# Minibinder variants against Mycobacterium bovis Mb2227c

The target was protein Mb2227c from Mycobacterium bovis.

Target sequence: MTVQNEPSAKTHGVILTEAAAAKAKSLLDQEGRDDLALRIAVQPGGCAGLRYNLFFDDRTLDGDQTAEFGGVRLIVDRMSAPYVEGASIDFVDTIEKQGFTIDNPNATGSCACGDSFN

Starting binder sequence: MSVDEIIDEIFRQMREKGLNYEAYRAYLMREFEESDDYKAKHMILFMMFLMHMAKENGVDPDDERAFRRFIRRQPERKKKFFARVLRAIENQ

Co-folded model of the target and the binder:
Amino acid sequence: MTVQNEPSAKTHGVILTEAAAAKAKSLLDQEGRDDLALRIAVQPGGCAGLRYNLFFDDRTLDGDQTAEFGGVRLIVDRMSAPYVEGASIDFVDTIEKQGFTIDNPNATGSCACGDSFN
Amino acid sequence: MSVDEIIDEIFRQMREKGLNYEAYRAYLMREFEESDDYKAKHMILFMMFLMHMAKENGVDPDDERAFRRFIRRQPERKKKFFARVLRAIENQ
Repeated sequence: MTVQNEPSAKTHGVILTEAAAAKAKSLLDQEGRDDLALRIAVQPGGCAGLRYNLFFDDRTLDGDQTAEFGGVRLIVDRMSAPYVEGASIDFVDTIEKQGFTIDNPNATGSCACGDSFN
Repeated sequence: MSVDEIIDEIFRQMREKGLNYEAYRAYLMREFEESDDYKAKHMILFMMFLMHMAKENGVDPDDERAFRRFIRRQPERKKKFFARVLRAIENQ
């Protein structure tokens, strides 16, 4: 189940699941920072080749693509956008793992580094 | 530009610099960190992605013909992804 109302405009093609949107919204509400958005970026990583960086950001940069999910803005910078198009950001809360996860169909695989782009 | 041109550039540079895959990857990582040229950084990111993808799929990353053949045989969804990245680089 997703929190997005299936708008016709997923401009950057990255989805924030209902669980992820709710968790991100909760974190932003705790900080009282409704000026922040959730940003996903791809950068070089060691053993995995590329890695994700997922963080809250108050900036809007030239070429940023933005979509909203459950009251949370999700921003993708223009370099990262083609790499993460079609990806889904989720939040898991299990005994083995608690945190945001990224499922990216463009990935080739991953190492055990966490947050790795493959 | 095309993915074949990117492959040409990867192996041209490896030959010119006398670097094998592991050494060239390390060189590219350093260039990415030190560059302030956005387009250059994006090119490096894509080169590293392609090299990693080939390596992870058991292709000898020092074998240009095997690398090119592997990339050319990728399914349509991957080719659309490559084209998407290349368009983004060109629009820098």

All structures and effects on binding described here were computed, not measured.

1. The first swap was F46W, in binder helix 3, where the phenylalanine made a backbone hydrogen bond to target Y83. Predicted affinity decreased, and the starting design remained the reference, the best design so far against which each step was judged. The tryptophan could not be placed reliably, so trouble fitting its larger ring was only a possible explanation.

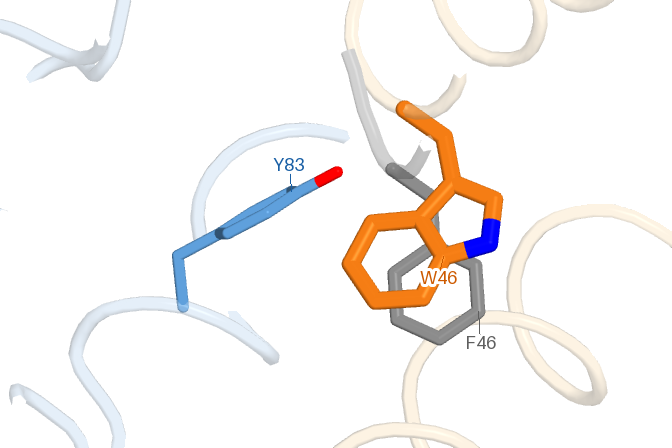
F46W beside target Y83, with the old side chain in gray, the new one in orange and the target in blue. Each close-up shows one of several predicted models, with close polar atoms joined by dashes; the text goes by what most predictions agree on, which may be fewer bonds.

2. F49M replaced a helix 3 ring that lay against target L50, Y83, T108 and F117. Computed binding stayed about level, and the swap was not kept. Methionine held on to L50 and Y83 but not T108 or F117. Among other shifts, binder L45 reached target V42, while binder M53 left T108. A flexible hydrophobic chain apparently could stand in for the ring.

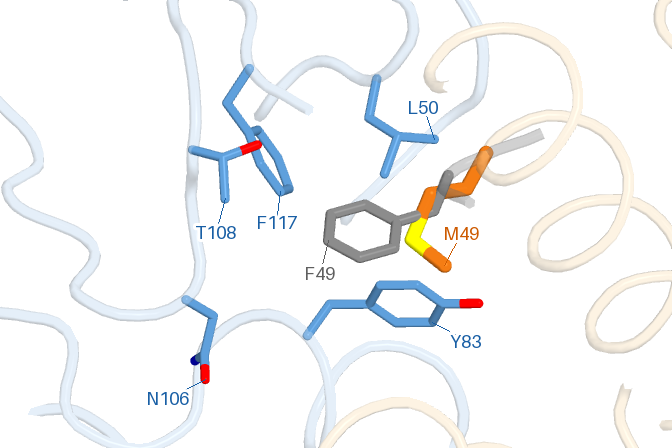
F49M with target L50, Y83, N106, T108 and F117.

3. In binder helix 5, F81I changed a residue that rested on target Y83 and N106. The calculation showed no real preference, so the reference stood. Isoleucine touched only N106; elsewhere, binder H42 lost target Y83 and binder L45 gained target V42. The aromatic contact from position 81 to Y83 seemed dispensable with a sizeable hydrophobic side chain still present.

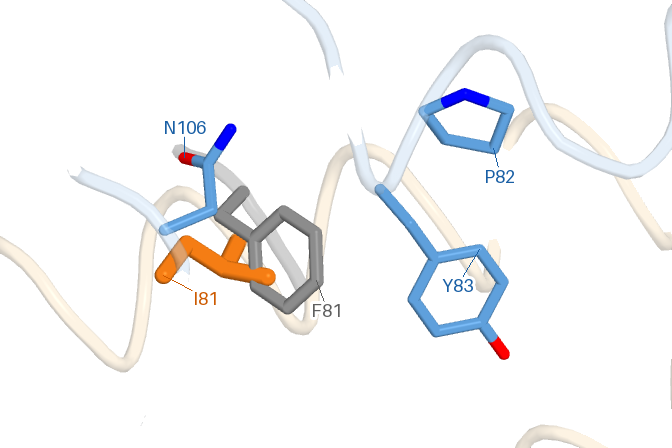
F81I with target P82, Y83 and N106.

4. F49R put a positive charge in place of the helix 3 phenylalanine that met target L50, Y83, T108 and F117. The modelled interaction got weaker, and the swap was dropped. No dependable geometry emerged for the arginine, although the cost of burying a charge among largely nonpolar neighbors was a plausible cause.

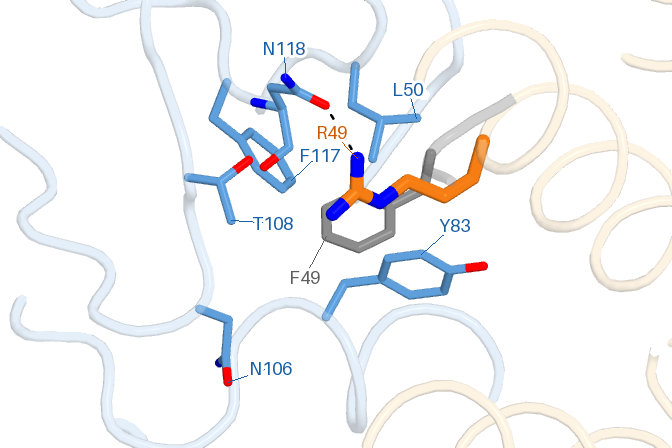
F49R among target L50, Y83, T108, F117 and nearby residues.

5. M29R altered binder helix 2, where methionine sat against target P44 and G45. Predicted affinity hardly moved, and methionine was retained. Arginine only grazed target P44, G45 and G46, and binder M53 lost contact with target T108. This suggested that close packing at position 29 contributed little.

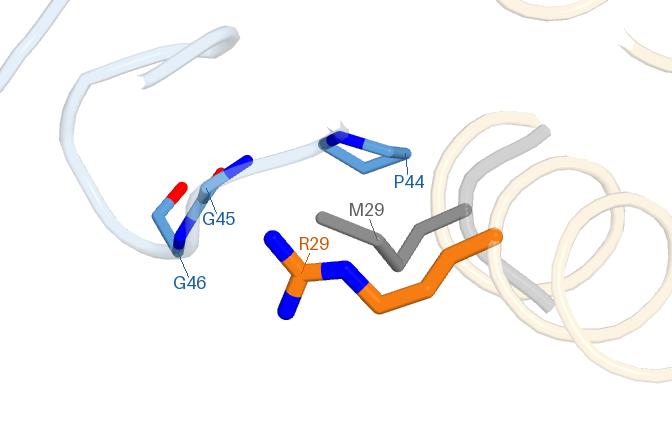
M29R beside target P44, G45 and G46.

6. H42E introduced an acid into helix 3, replacing a histidine that touched target M79 and Y83. Computed binding went up, and this variant became the reference. Glutamate kept the M79 contact and gave up Y83, which did not explain the gain. Longer-range attraction to the nearby target R78 was conceivable, but no salt bridge appeared.

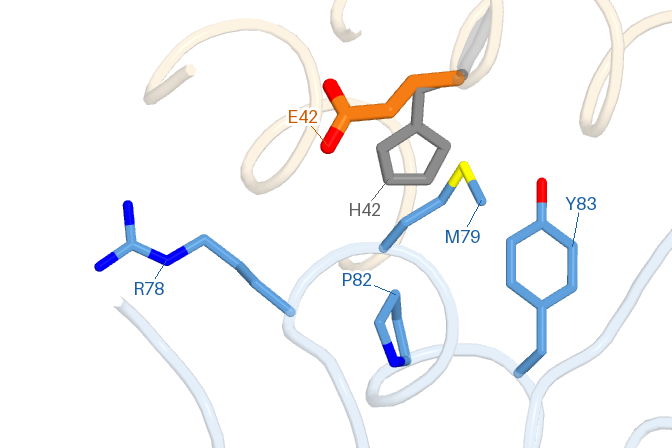
H42E with target R78, M79, P82 and Y83.

7. Farther along helix 3, H52G removed a side chain that lay against target loop residues A48 and G49 and hydrogen-bonded to the A48 backbone. The swap was favored by the calculation and joined H42E in the reference. Glycine made a backbone hydrogen bond to target N118, while binder F49 gained contact with N118 and binder E56 with target A48. Glycine usually costs a helix some stability, but clearing away the imidazole may have let this part of the target settle more closely against the binder.

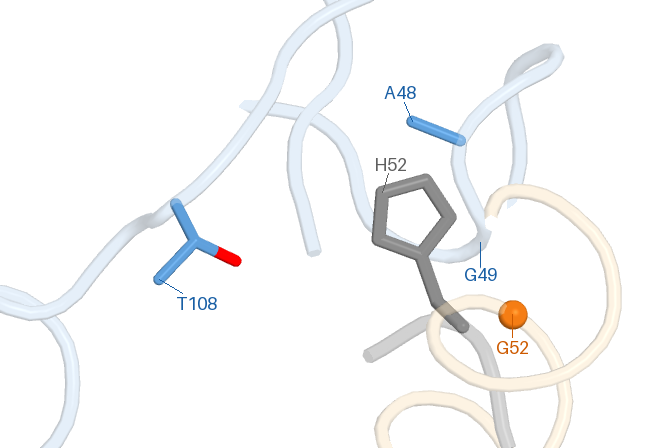
H52G with target A48, G49 and T108.

8. V85W enlarged a helix 5 residue that, in the current reference, touched target Y83. It was predicted to weaken binding and was set aside. Tryptophan reached target P82 as well as Y83, and binder A88 also met P82. However, binder Y38 lost its hydrogen bond and packing with target M79, and binder L45 lost Y83. The bulky indole probably made its own contacts at the expense of the fit along helix 3.

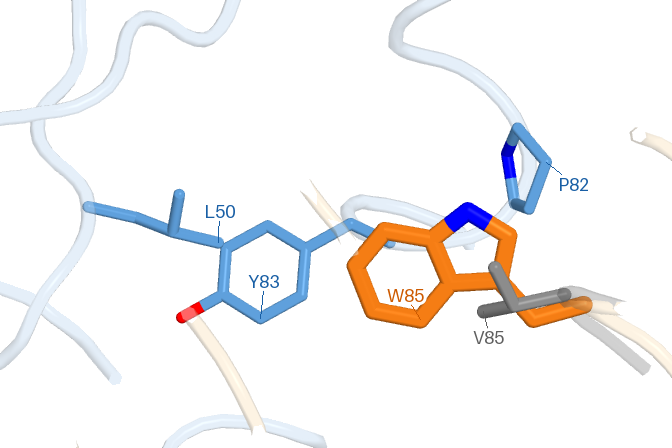
V85W with target L50, P82 and Y83.

9. F49M was tried again, now on the H42E+H52G background, where the phenylalanine contacted target L50, Y83, F117 and N118. Predicted affinity increased, making H42E+H52G+F49M the reference. Methionine retained L50, Y83 and N118 and let go of F117. Since the same swap had been neutral in step 2, its value appeared to depend on its surroundings. A flexible chain may have suited the arrangement around N118 that followed H52G, though the influence of the two earlier swaps was not separated.

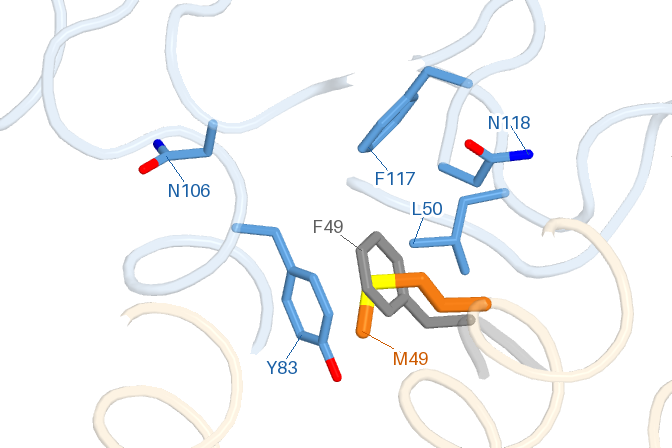
F49M with target L50, Y83, N106, F117 and N118.

10. E56I exchanged a helix 3 glutamate, which leaned on target loop residues C47 and A48, for a branched hydrophobic residue. The modelled interaction was essentially unchanged, and the reference kept glutamate. Isoleucine preserved those contacts and added target G109. Neither the charge nor the extra nonpolar contact seemed decisive here.

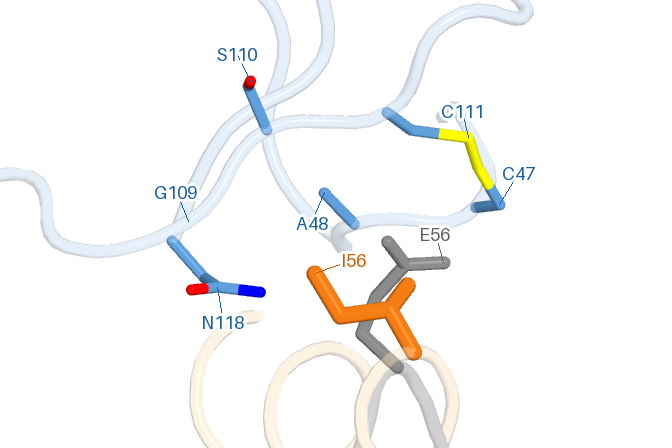
E56I near target C47, A48, G109 and neighboring residues.

11. L45M changed the helix 3 leucine nestled among target V42, Q43, P44, L50, M79 and Y83. Computed binding held roughly steady, and the swap was not carried forward. Methionine still met V42, P44, M79 and Y83 but not Q43 or L50, and binder V85 lost target P82. Its similar size and hydrophobicity probably let it fill the site adequately.

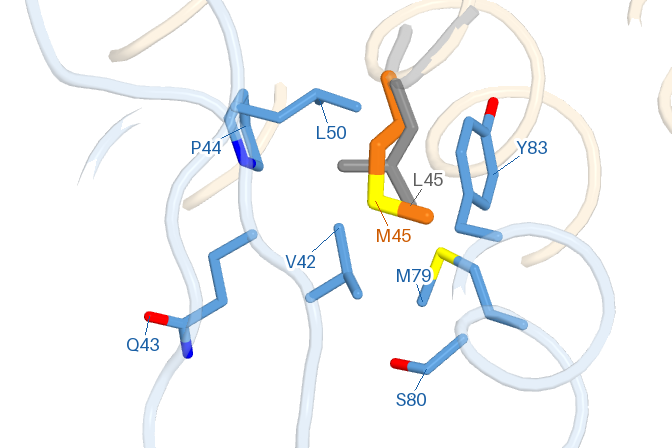
L45M among target V42, Q43, P44, L50, M79, S80 and Y83.

12. L45F placed an aromatic ring at the same position, where leucine bridged the target's strand residues V42, Q43, P44 and L50 and its helical M79 and Y83. Predicted affinity decreased sharply, so leucine stayed. Phenylalanine touched the same target residues, but binder K78 lost a hydrogen bond to target T108 and binder A88 came away from target P82. Given the tolerance for methionine, the likely problem was a rigid ring too large for the site, with effects that reached helix 5.

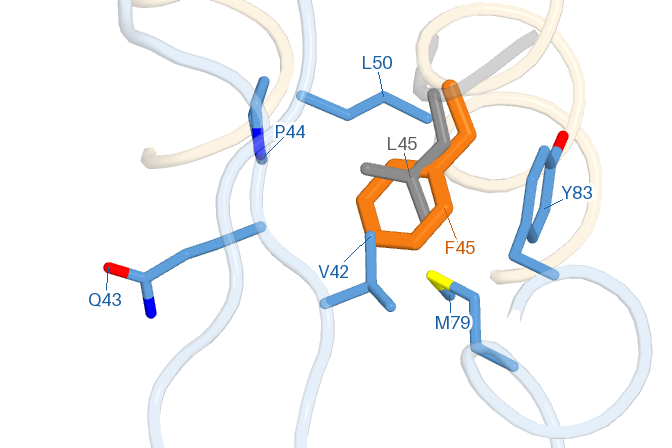
L45F among target V42, Q43, P44, L50, M79 and Y83.

13. F81S substituted a small polar residue for the helix 5 ring that covered target Y83 and N106. The calculation disfavored it, and the reference was unchanged. Serine made only glancing contact with N106, and the hydrogen bond from binder K78 to target T108 disappeared. Together with the neutral isoleucine of step 3, this suggested that the position needed hydrophobic bulk, though not necessarily a ring.

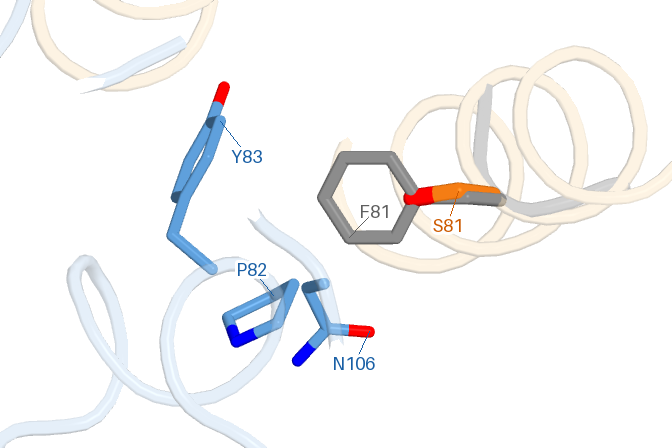
F81S with target P82, Y83 and N106.

14. F46D brought a short acidic side chain to the helix 3 position where phenylalanine had a backbone hydrogen bond to target Y83. Computed binding went down steeply, and the swap was discarded. Aspartate also hydrogen-bonded to Y83, and binder F32 gained contact with target Q43, so the contacts did not account for the drop. The ring may have supported the binder's own packing, in a place poorly suited to a charge.

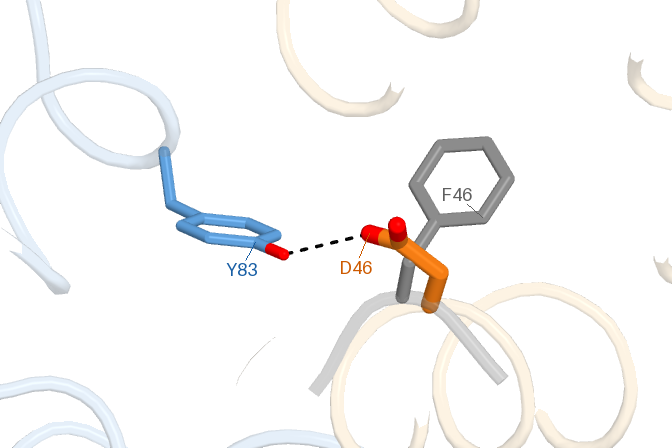
F46D beside target Y83.

15. F46Y added a hydroxyl to that same phenylalanine, whose link to the target was the backbone hydrogen bond with Y83. Predicted affinity was about the same, and phenylalanine remained. Tyrosine preserved the bond and added no contact. With tryptophan and aspartate both disfavored, albeit on different backgrounds, a single six-membered ring appeared to suit the position.

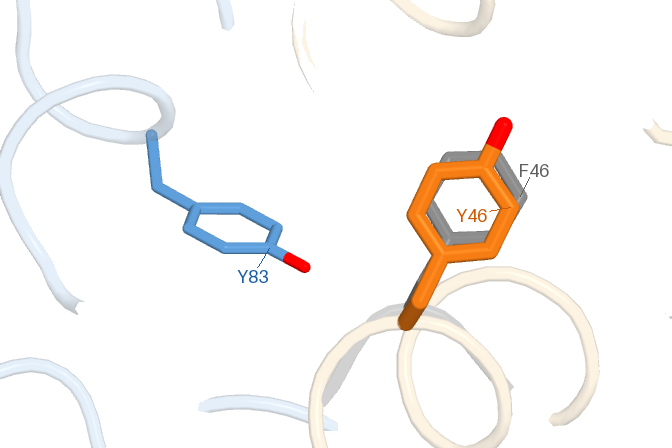
F46Y beside target Y83.

16. V85M lengthened the helix 5 valine, which by then sat against both P82 and Y83 of the target. The modelled interaction got weaker, and valine was kept. Methionine had the same partners, while binder Q92 lost its packing against target R78. As with tryptophan in step 8, a larger side chain seemed to disturb contacts elsewhere, pointing to limited room beside this target helix.

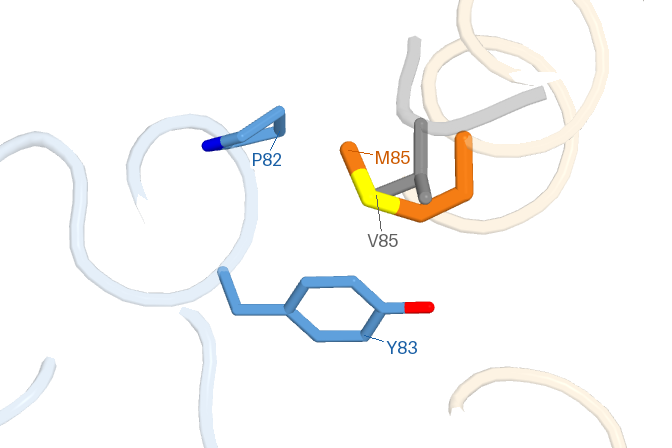
V85M with target P82 and Y83.

17. R84K replaced a helix 5 arginine that formed a salt bridge with target E85 and a hydrogen bond to target N106. Computed binding changed little, and the swap was not adopted. Lysine maintained the salt bridge, lost the N106 bond and lay against target P82. Binder F81 also gained P82, whereas binder V85 and A88 lost it. Keeping the positive charge may have been enough, with the other changes roughly cancelling.

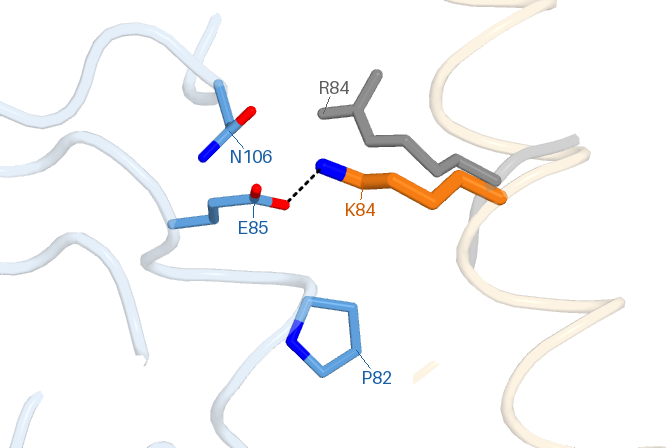
R84K with target P82, E85 and N106.

The best design overall was H42E+H52G+F49M, the reference from step 9, and its predicted binding was far stronger than that of the starting design.

Final binder sequence: MSVDEIIDEIFRQMREKGLNYEAYRAYLMREFEESDDYKAKEMILFMMMLMGMAKENGVDPDDERAFRRFIRRQPERKKKFFARVLRAIENQ

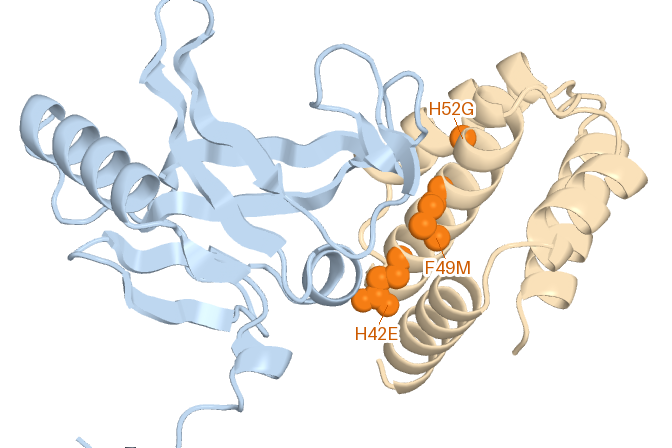
The whole final complex, with the target in pale blue, the binder in pale orange and the side chains that differ from the start as orange spheres.

In the models, binder helices 3 and 5 carried most of the interface, covering a largely hydrophobic target surface around P44, L50, M79, P82 and Y83. On helix 3, the predictions favored leucine or methionine at the central position 45 and phenylalanine or tyrosine at 46. They preferred glutamate to histidine at 42 and glycine to histidine at 52 and, with those in place, methionine at 49. On helix 5, they favored hydrophobic bulk at 81 and compact valine at 85, and accepted either arginine or lysine at 84, opposite target E85. Binder positions 29 and 56 each tolerated the one change of chemistry tried.

The predictions argued most strongly against phenylalanine at binder position 45 and aspartate at 46, and also against tryptophan at 46, arginine at 49, serine at 81 and larger side chains at 85. Overall, they favored hydrophobic side chains sized to the available space, and an added contact alone was no assurance of stronger computed binding.